# Nanobody substitutions against a bacterial GNAT acetyltransferase

The target is a bacterial acetyltransferase (GNAT) domain-containing protein.

Target sequence: MNVIKEISATETYHLRHTVMWPNHPMDFIKLPEDHNGVHFGLFNAEELICIVSLFIDGDTAQFRKLATKVSEQGKGFGTEILHHLIAYCEDLKLKKLWCNARVNKLEFYKKFGFLKTNSNYTKGEIEFVILEKLI

Starting nanobody, numbered sequentially: EVQLVESGGGLVQAGGSLRLSCAASGFNSRRPTNYWYRQAPGKEREWVAAIYRRGSTTYADSVKGRFTISRDNSKNTVYLQMNSLKPEDTAVYYCNVLIKISRRDYESYWGQGTQVTVSS

This is the structural model for those sequences.
Amino acid sequence: MNVIKEISATETYHLRHTVMWPNHPMDFIKLPEDHNGVHFGLFNAEELICIVSLFIDGDTAQFRKLATKVSEQGKGFGTEILHHLIAYCEDLKLKKLWCNARVNKLEFYKKFGFLKTNSNYTKGEIEFVILEKLI
Amino acid sequence: EVQLVESGGGLVQAGGSLRLSCAASGFNSRRPTNYWYRQAPGKEREWVAAIYRRGSTTYADSVKGRFTISRDNSKNTVYLQMNSLKPEDTAVYYCNVLIKISRRDYESYWGQGTQVTVSS
């Protein structure tokens, strides 16, 4: 049985670090907006498996730092926590949920009704696109 | 104790229709978010449809236009109407519910699944 909890920003840092930026200092994974965010953790057998952070501005929200423990990837945990996030936003009557996504992750997000926008950019050799879902 | 029981699965010819039901018990007075997932033999479980607390719905592209999720809150039951069925819809279908159990905590519950087989 999986449990999804609102957690502190600090509680996300280990997975942000180990999954996304393992070769960088811990300060690298912190976001200036963390104190204003709503952070979620998915727990299986009391172990934190997957995280995501939500930043609400008016009737729009951005999510960042969707990460699943490396050994548990490909098992649907990312899908489950993202559905929770959408449900959370719908319950709050938000109008739009968006993220910056690597172009190679577009098909994953499309399954949830996210559509690419005209806003894209390249940083280094990686192309990013803004994806959004109307709630 | 939360329990979910799926029913309505079976064998159907391609182009046919089935209606799945998911009866829920053991949680109090909430409008939960309800999901249908499916798992074909040898494949990973995939999300199919969602109905959110306020009644809006979302579908996977592979079923959009053919499947309809609905909910009867008075019976605590969620339905999946499946029309224009194709052999690739063959799978075990699972209902899933996300229930708020405290101010900050949510629990995910799954049914046992019901088999849908679509013959060509």

All structures and effects described here come from computation, with none measured in the laboratory.

## The three CDRs

Q: What does Thr33Ile/Ser108Gly do to the starting nanobody?

A: It is predicted to destabilize the complex greatly, and no reliable pose emerges. In the parent sequence, CDR1's Thr33 rests on target Ala87, while CDR3's Ser108 hydrogen-bonds to target Glu80 and pairs backbones with target Asn2. Glycine removes a hydroxyl and loosens the backbone, though the bulkier isoleucine could also be responsible.

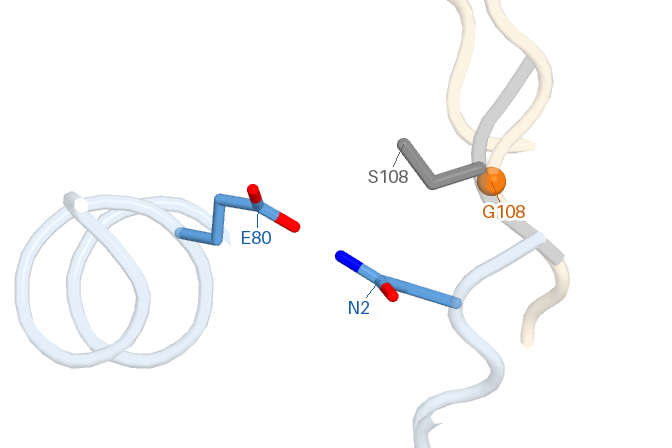
Ser108Gly near target Asn2 and Glu80, with the old side chain gray, the new one orange and target residues blue. Each close-up shows one of several predicted models, with close polar atoms joined by dashes; the discussion ignores those that don't recur across predictions.

Q: How does Tyr35Asp/Tyr106Phe/Tyr109Leu fare?

A: It ranks far lower and cannot be placed with confidence. CDR1's Tyr35 originally packs on target His83 and hydrogen-bonds to its backbone, while CDR3's Tyr106 and Tyr109 lie against target His84 and Met1. A short, charged aspartate plausibly fills the first role poorly.

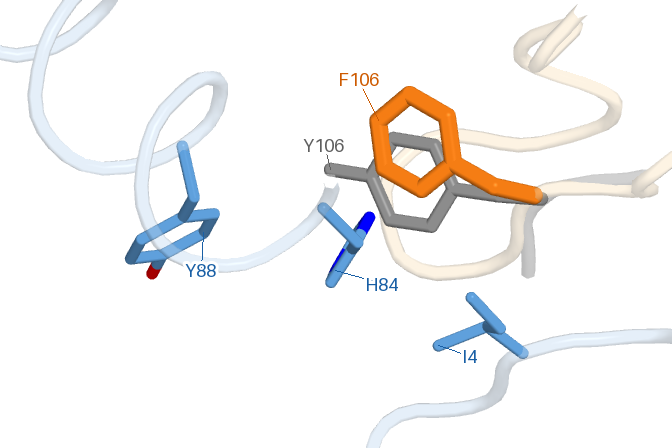
Tyr106Phe with target Ile4, His84 and Tyr88.

Q: What follows from Tyr52Glu/Arg53Asp/Arg103Tyr?

A: Predicted binding is much weaker, with no dependable pose. In the parent's CDR2, Tyr52 covers target Ile86, Ala87 and Glu90, and Arg53 forms a salt bridge with target Asp91. Two new carboxylates probably repel this acidic helix end. CDR3's Arg103 only grazes target Glu6.

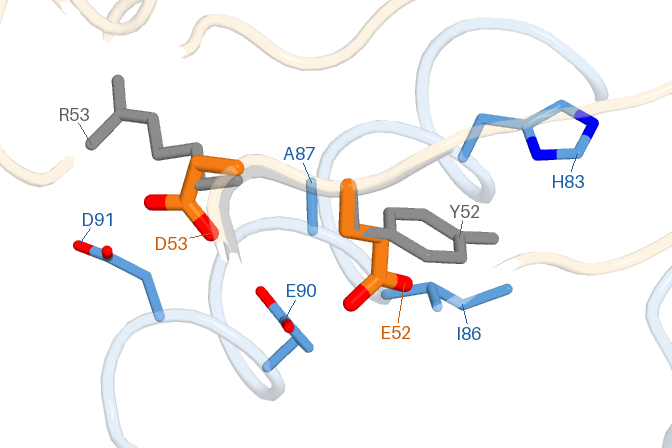
Tyr52Glu/Arg53Asp laid onto the parent's pose, with target His83, Ile86, Ala87, Glu90 and Asp91.

Q: What is the effect of Asp105Gly/Tyr106Phe/Tyr109Phe?

A: This CDR3 variant ranks lower, and its placement is uncertain. It removes the side chain that meets target Lys5 and strips the hydroxyls from the rings beside target His84 and Met1. Which loss matters is unresolved.

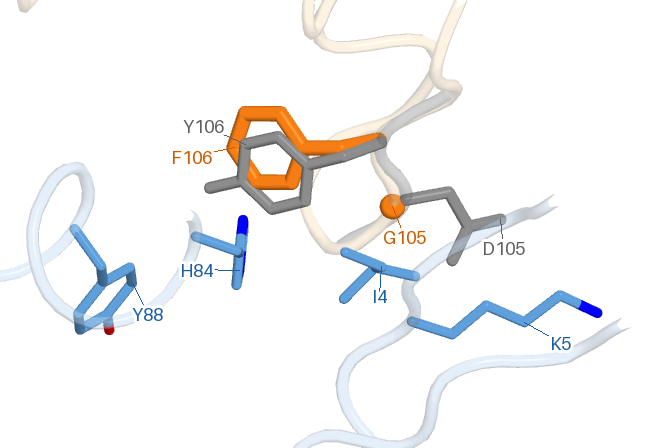
Tyr106Phe and Asp105Gly with target Ile4, Lys5, His84 and Tyr88.

Q: What about Tyr35Phe/Tyr52Val/Tyr109Phe?

A: It is expected to hurt badly, again leaving no trustworthy pose. Phe35 lacks the hydroxyl to bond with target His83, and Val52 offers the target helix less surface than tyrosine. Either may contribute, as may the change beside target Met1.

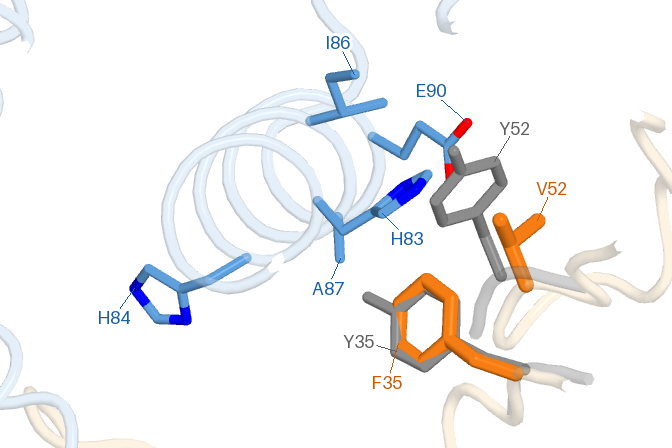
Tyr52Val and Tyr35Phe with target His83, His84, Ile86, Ala87 and Glu90.

## CDR3 and the target's N-terminal strand

Q: How does Glu107Gln/Tyr109Leu compare with the parent sequence?

A: It ranks about level and is not kept. Both parent residues pack on target Met1, whereas Gln107 only brushes it and Leu109 has no lasting contact. Meanwhile, nanobody Tyr52 and Arg53 gain hydrogen bonds to target His83 and Glu90. The Met1 packing seems dispensable, or at least replaceable.

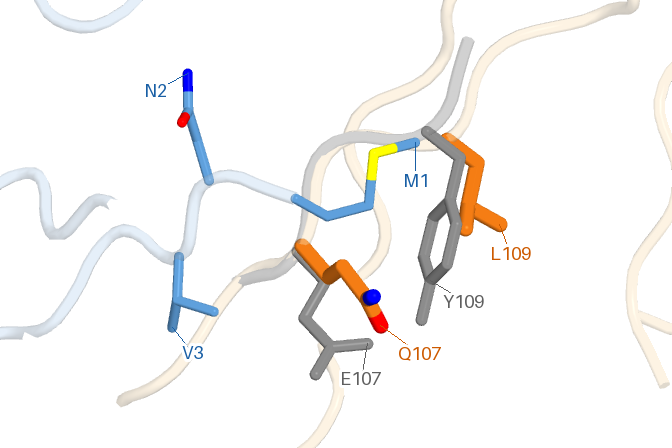
Glu107Gln/Tyr109Leu with target Met1, Asn2 and Val3.

Q: What happens with Asn28Thr/Leu98Ala/Tyr106Ala?

A: Predicted binding is much stronger, and this variant becomes the parent sequence. CDR1 position 28 has no stable contact before or after. Both CDR3 alanines give up packing on target His84, but Ala106 keeps the backbone pairing with target Ile4.

Nanobody Arg104 now reaches target Val38, Phe40 and Tyr88, suggesting that the bulky side chains were in its way, although no substitution is tested alone. Nanobody Lys100 gains a salt bridge to target Asp91, and Tyr52 and Arg53 bond to target His83 and Glu90. Nanobody Tyr35 loses its hydrogen bond.

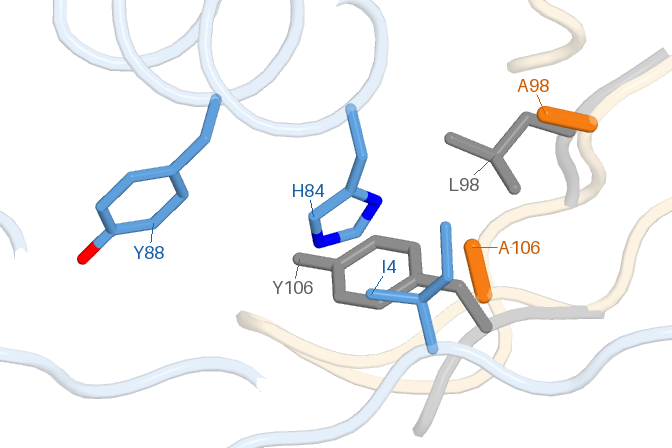
Tyr106Ala and Leu98Ala with target Ile4, His84 and Tyr88.

Q: Where does Tyr59Thr/Arg104Trp/Asp105Gln rank?

A: Far below the new parent. Besides its packing, Arg104 forms a salt bridge with target Glu6 and hydrogen bonds with target His84 and Tyr88. Trp104 contacts only Glu6, so losing that network is the likeliest cause. Gln105 drops aspartate's bond to the Glu6 backbone, while CDR2 position 59 skims target Lys111 either way.

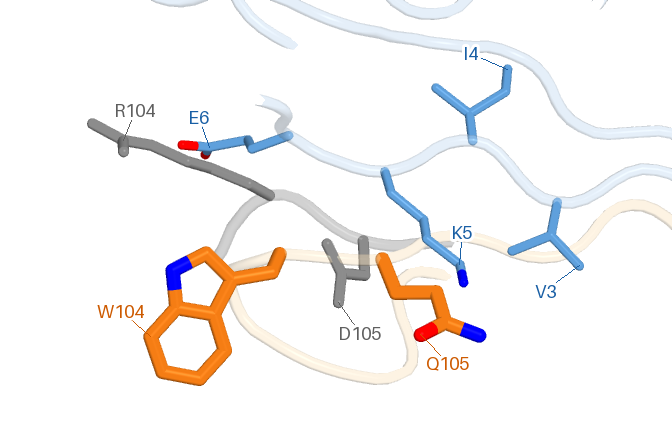
Arg104Trp/Asp105Gln with target Val3, Ile4, Lys5 and Glu6, the parent laid onto the variant's pose.

Q: What does Ala106Pro/Glu107Lys do?

A: It is predicted to destabilize the complex severely, and no convincing pose is found. Proline has no backbone NH and fits poorly within a strand, so it probably disrupts pairing with target Ile4. Lys107 also reverses the charge beside target Met1.

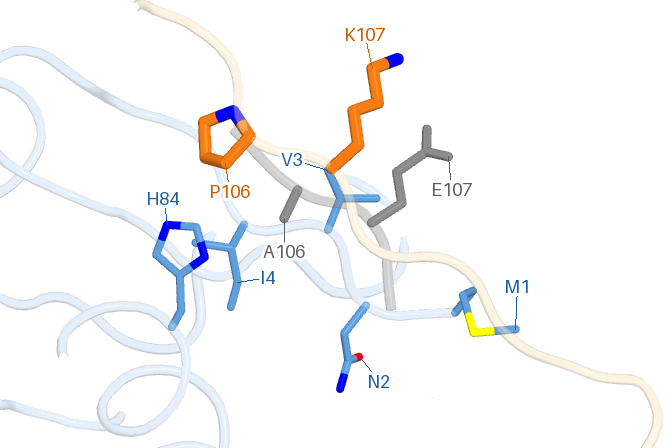
Ala106Pro/Glu107Lys with target Met1, Asn2, Val3, Ile4 and His84.

## The target's acidic residues

Q: How does Arg53Lys/Lys100Arg fare?

A: It ranks far lower. Both positions, in CDR2 and CDR3, still form salt bridges with target Asp91, but Lys53 lacks arginine's packing there and its backbone bond to target Glu90. Preserving charge apparently does not preserve fit.

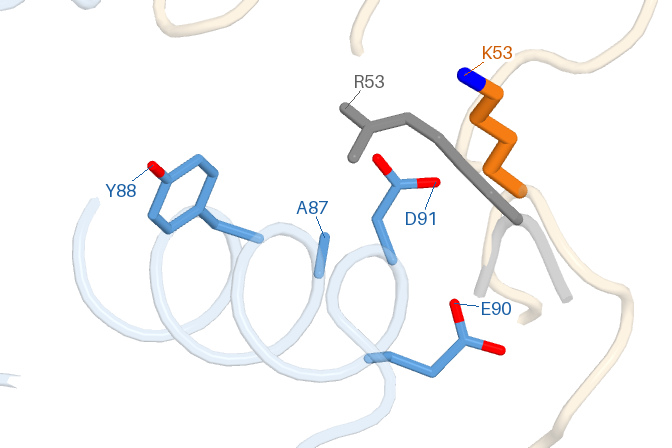
Arg53Lys with target Ala87, Tyr88, Glu90 and Asp91.

Q: What is the result of Arg104Leu/Glu107Asp?

A: Predicted binding weakens sharply. Leu104 retains packing on target Glu6, Val38, Phe40 and Tyr88 but loses the Glu6 salt bridge and Tyr88 hydrogen bond. Asp107 still touches target Met1, while nanobody Arg53 and Arg54 lose their bonds to target Glu90. Hydrophobic filling alone seems insufficient at 104.

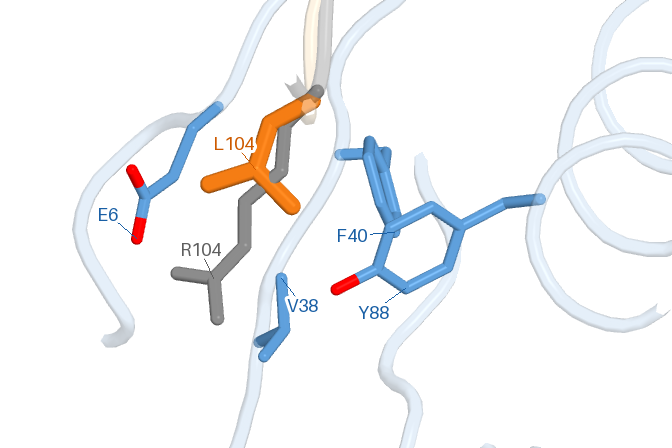
Arg104Leu with target Glu6, Val38, Phe40 and Tyr88.

Q: What changes with Tyr52Thr/Asp105Glu?

A: The ranking is essentially unchanged, and the parent stays. Thr52 loses tyrosine's hold on the target helix, and Glu105 only skims the target strand. New framework contacts may compensate: nanobody Arg45 bonds to target Gly74, and nanobody Glu46 pairs with target Lys111. Tyr52 therefore appears replaceable in some settings.

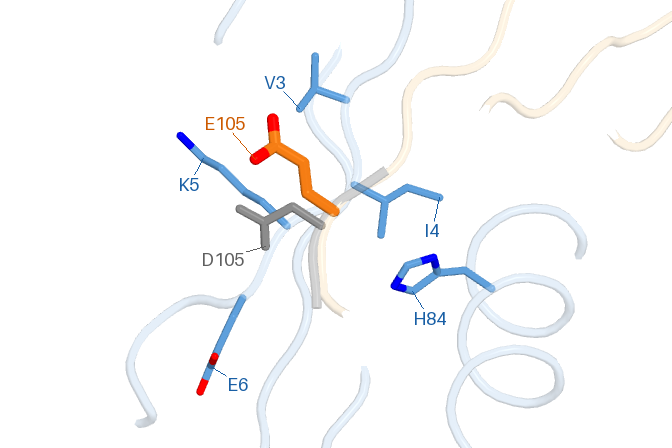
Asp105Glu with target Val3, Ile4, Lys5, Glu6 and His84.

## CDR2 and its neighbours on the target helix

Q: What is expected of Arg54His/Lys100Asn?

A: It is expected to hurt considerably. Arg54 packs on target Glu90 and Lys93 and bonds to Glu90 through its backbone, whereas His54 hardly reaches the helix. Asn100 loses the salt bridge to target Asp91. Removing two long cations from an acidic patch is a plausible cause.

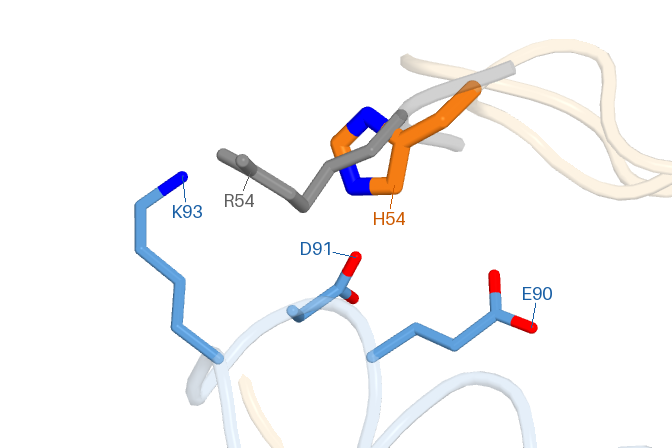
Arg54His with target Glu90, Asp91 and Lys93.

Q: How does Arg53Tyr/Asp105Gly perform?

A: It is predicted to stabilize the complex and becomes the parent sequence. Tyr53 gives up the salt bridge but packs on both target Ala87 and Asp91, keeping the backbone bond to target Glu90. Nanobody Gly55 and Thr58 gain bonds to target Glu90 and Lys133, while Gly105 makes only glancing contact.

The ring may seat CDR2 more closely while Lys100 still supplies charge, though glycine's flexibility could contribute. Asp105Gly also appears in an earlier, lower-ranking variant, so its effect cannot be read from either combination.

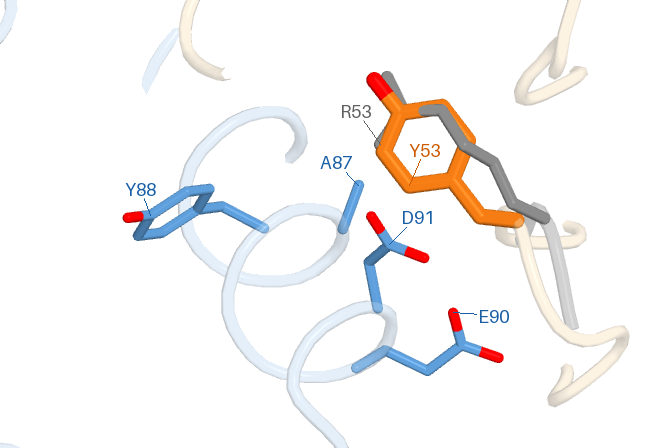
Arg53Tyr with target Ala87, Tyr88, Glu90 and Asp91.

Q: What comes of Tyr52Leu/Tyr53Phe?

A: It ranks well below the new parent. Leu52 touches only target His83, without a hydrogen bond, and Phe53 keeps only target Ala87. Nanobody Arg54 also loses its bond to target Glu90. CDR2 seems to slip from the helix end, and new framework contacts at target Gly74 and Gly76 do not make up for it.

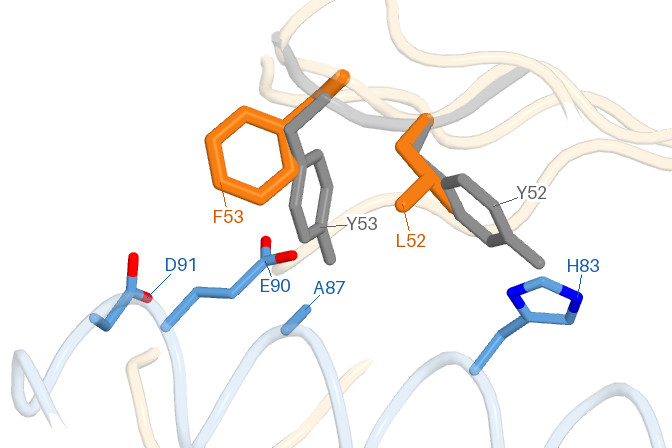
Tyr52Leu/Tyr53Phe with target His83, Ala87, Glu90 and Asp91, the parent laid onto the variant's pose.

Q: What does Ala50Ser/Ala106Val do?

A: Predicted binding is far weaker. CDR2's Ser50, like alanine, only grazes target His83. Val106 keeps the backbone pairing and adds packing on target Ile4 and His84, yet nanobody Trp47 and Tyr52 lose their hydrogen bonds to target His83. Extra bulk at 106 may shift the nanobody, although the serine cannot be excluded.

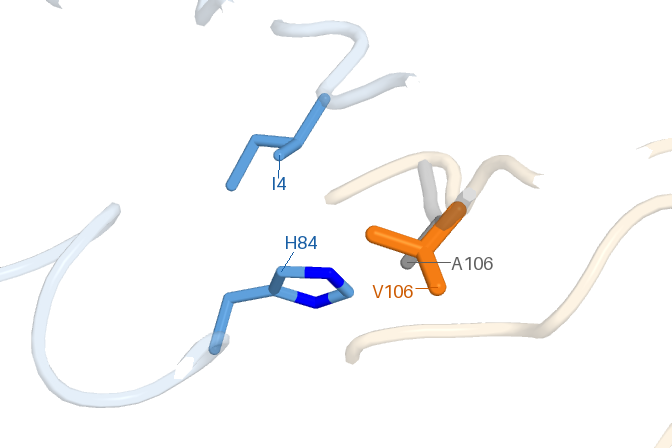
Ala106Val with target Ile4 and His84.

## What the target asks of a binder

The best design carries Asn28Thr/Arg53Tyr/Leu98Ala/Asp105Gly/Tyr106Ala. It ranks far higher than the starting nanobody, and its interface is predicted with moderate confidence.

Final sequence: EVQLVESGGGLVQAGGSLRLSCAASGFTSRRPTNYWYRQAPGKEREWVAAIYYRGSTTYADSVKGRFTISRDNSKNTVYLQMNSLKPEDTAVYYCNVAIKISRRGAESYWGQGTQVTVSS

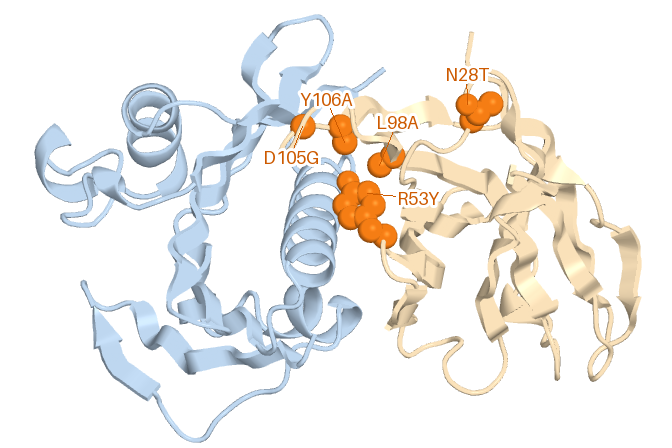
The whole final complex, with the target pale blue, the nanobody pale orange and side chains differing from the start as orange spheres.

Along the target's N-terminal strand, the predictions favor backbone pairing from nanobody positions 106 and 108, with Ser108 also bonding to target Glu80. They favor alanines at 98 and 106 near target His84, and arginine at 104 to combine packing with polar bonds to target Glu6 and Tyr88.

On the target helix, they favor nanobody Tyr35, Trp47 and Tyr52 around His83, and Tyr53 over Ala87 and Asp91. The CDR2 backbone bonds to target Glu90, with nanobody Arg54 and Lys100 meeting the acidic patch.

The predictions argue against acidic residues at nanobody positions 52 and 53, proline or added bulk at 106, hydrophobic replacements for Arg104, and shorter side chains at 54 and 100. Each preference is inferred from combined substitutions, so none is established for a single residue.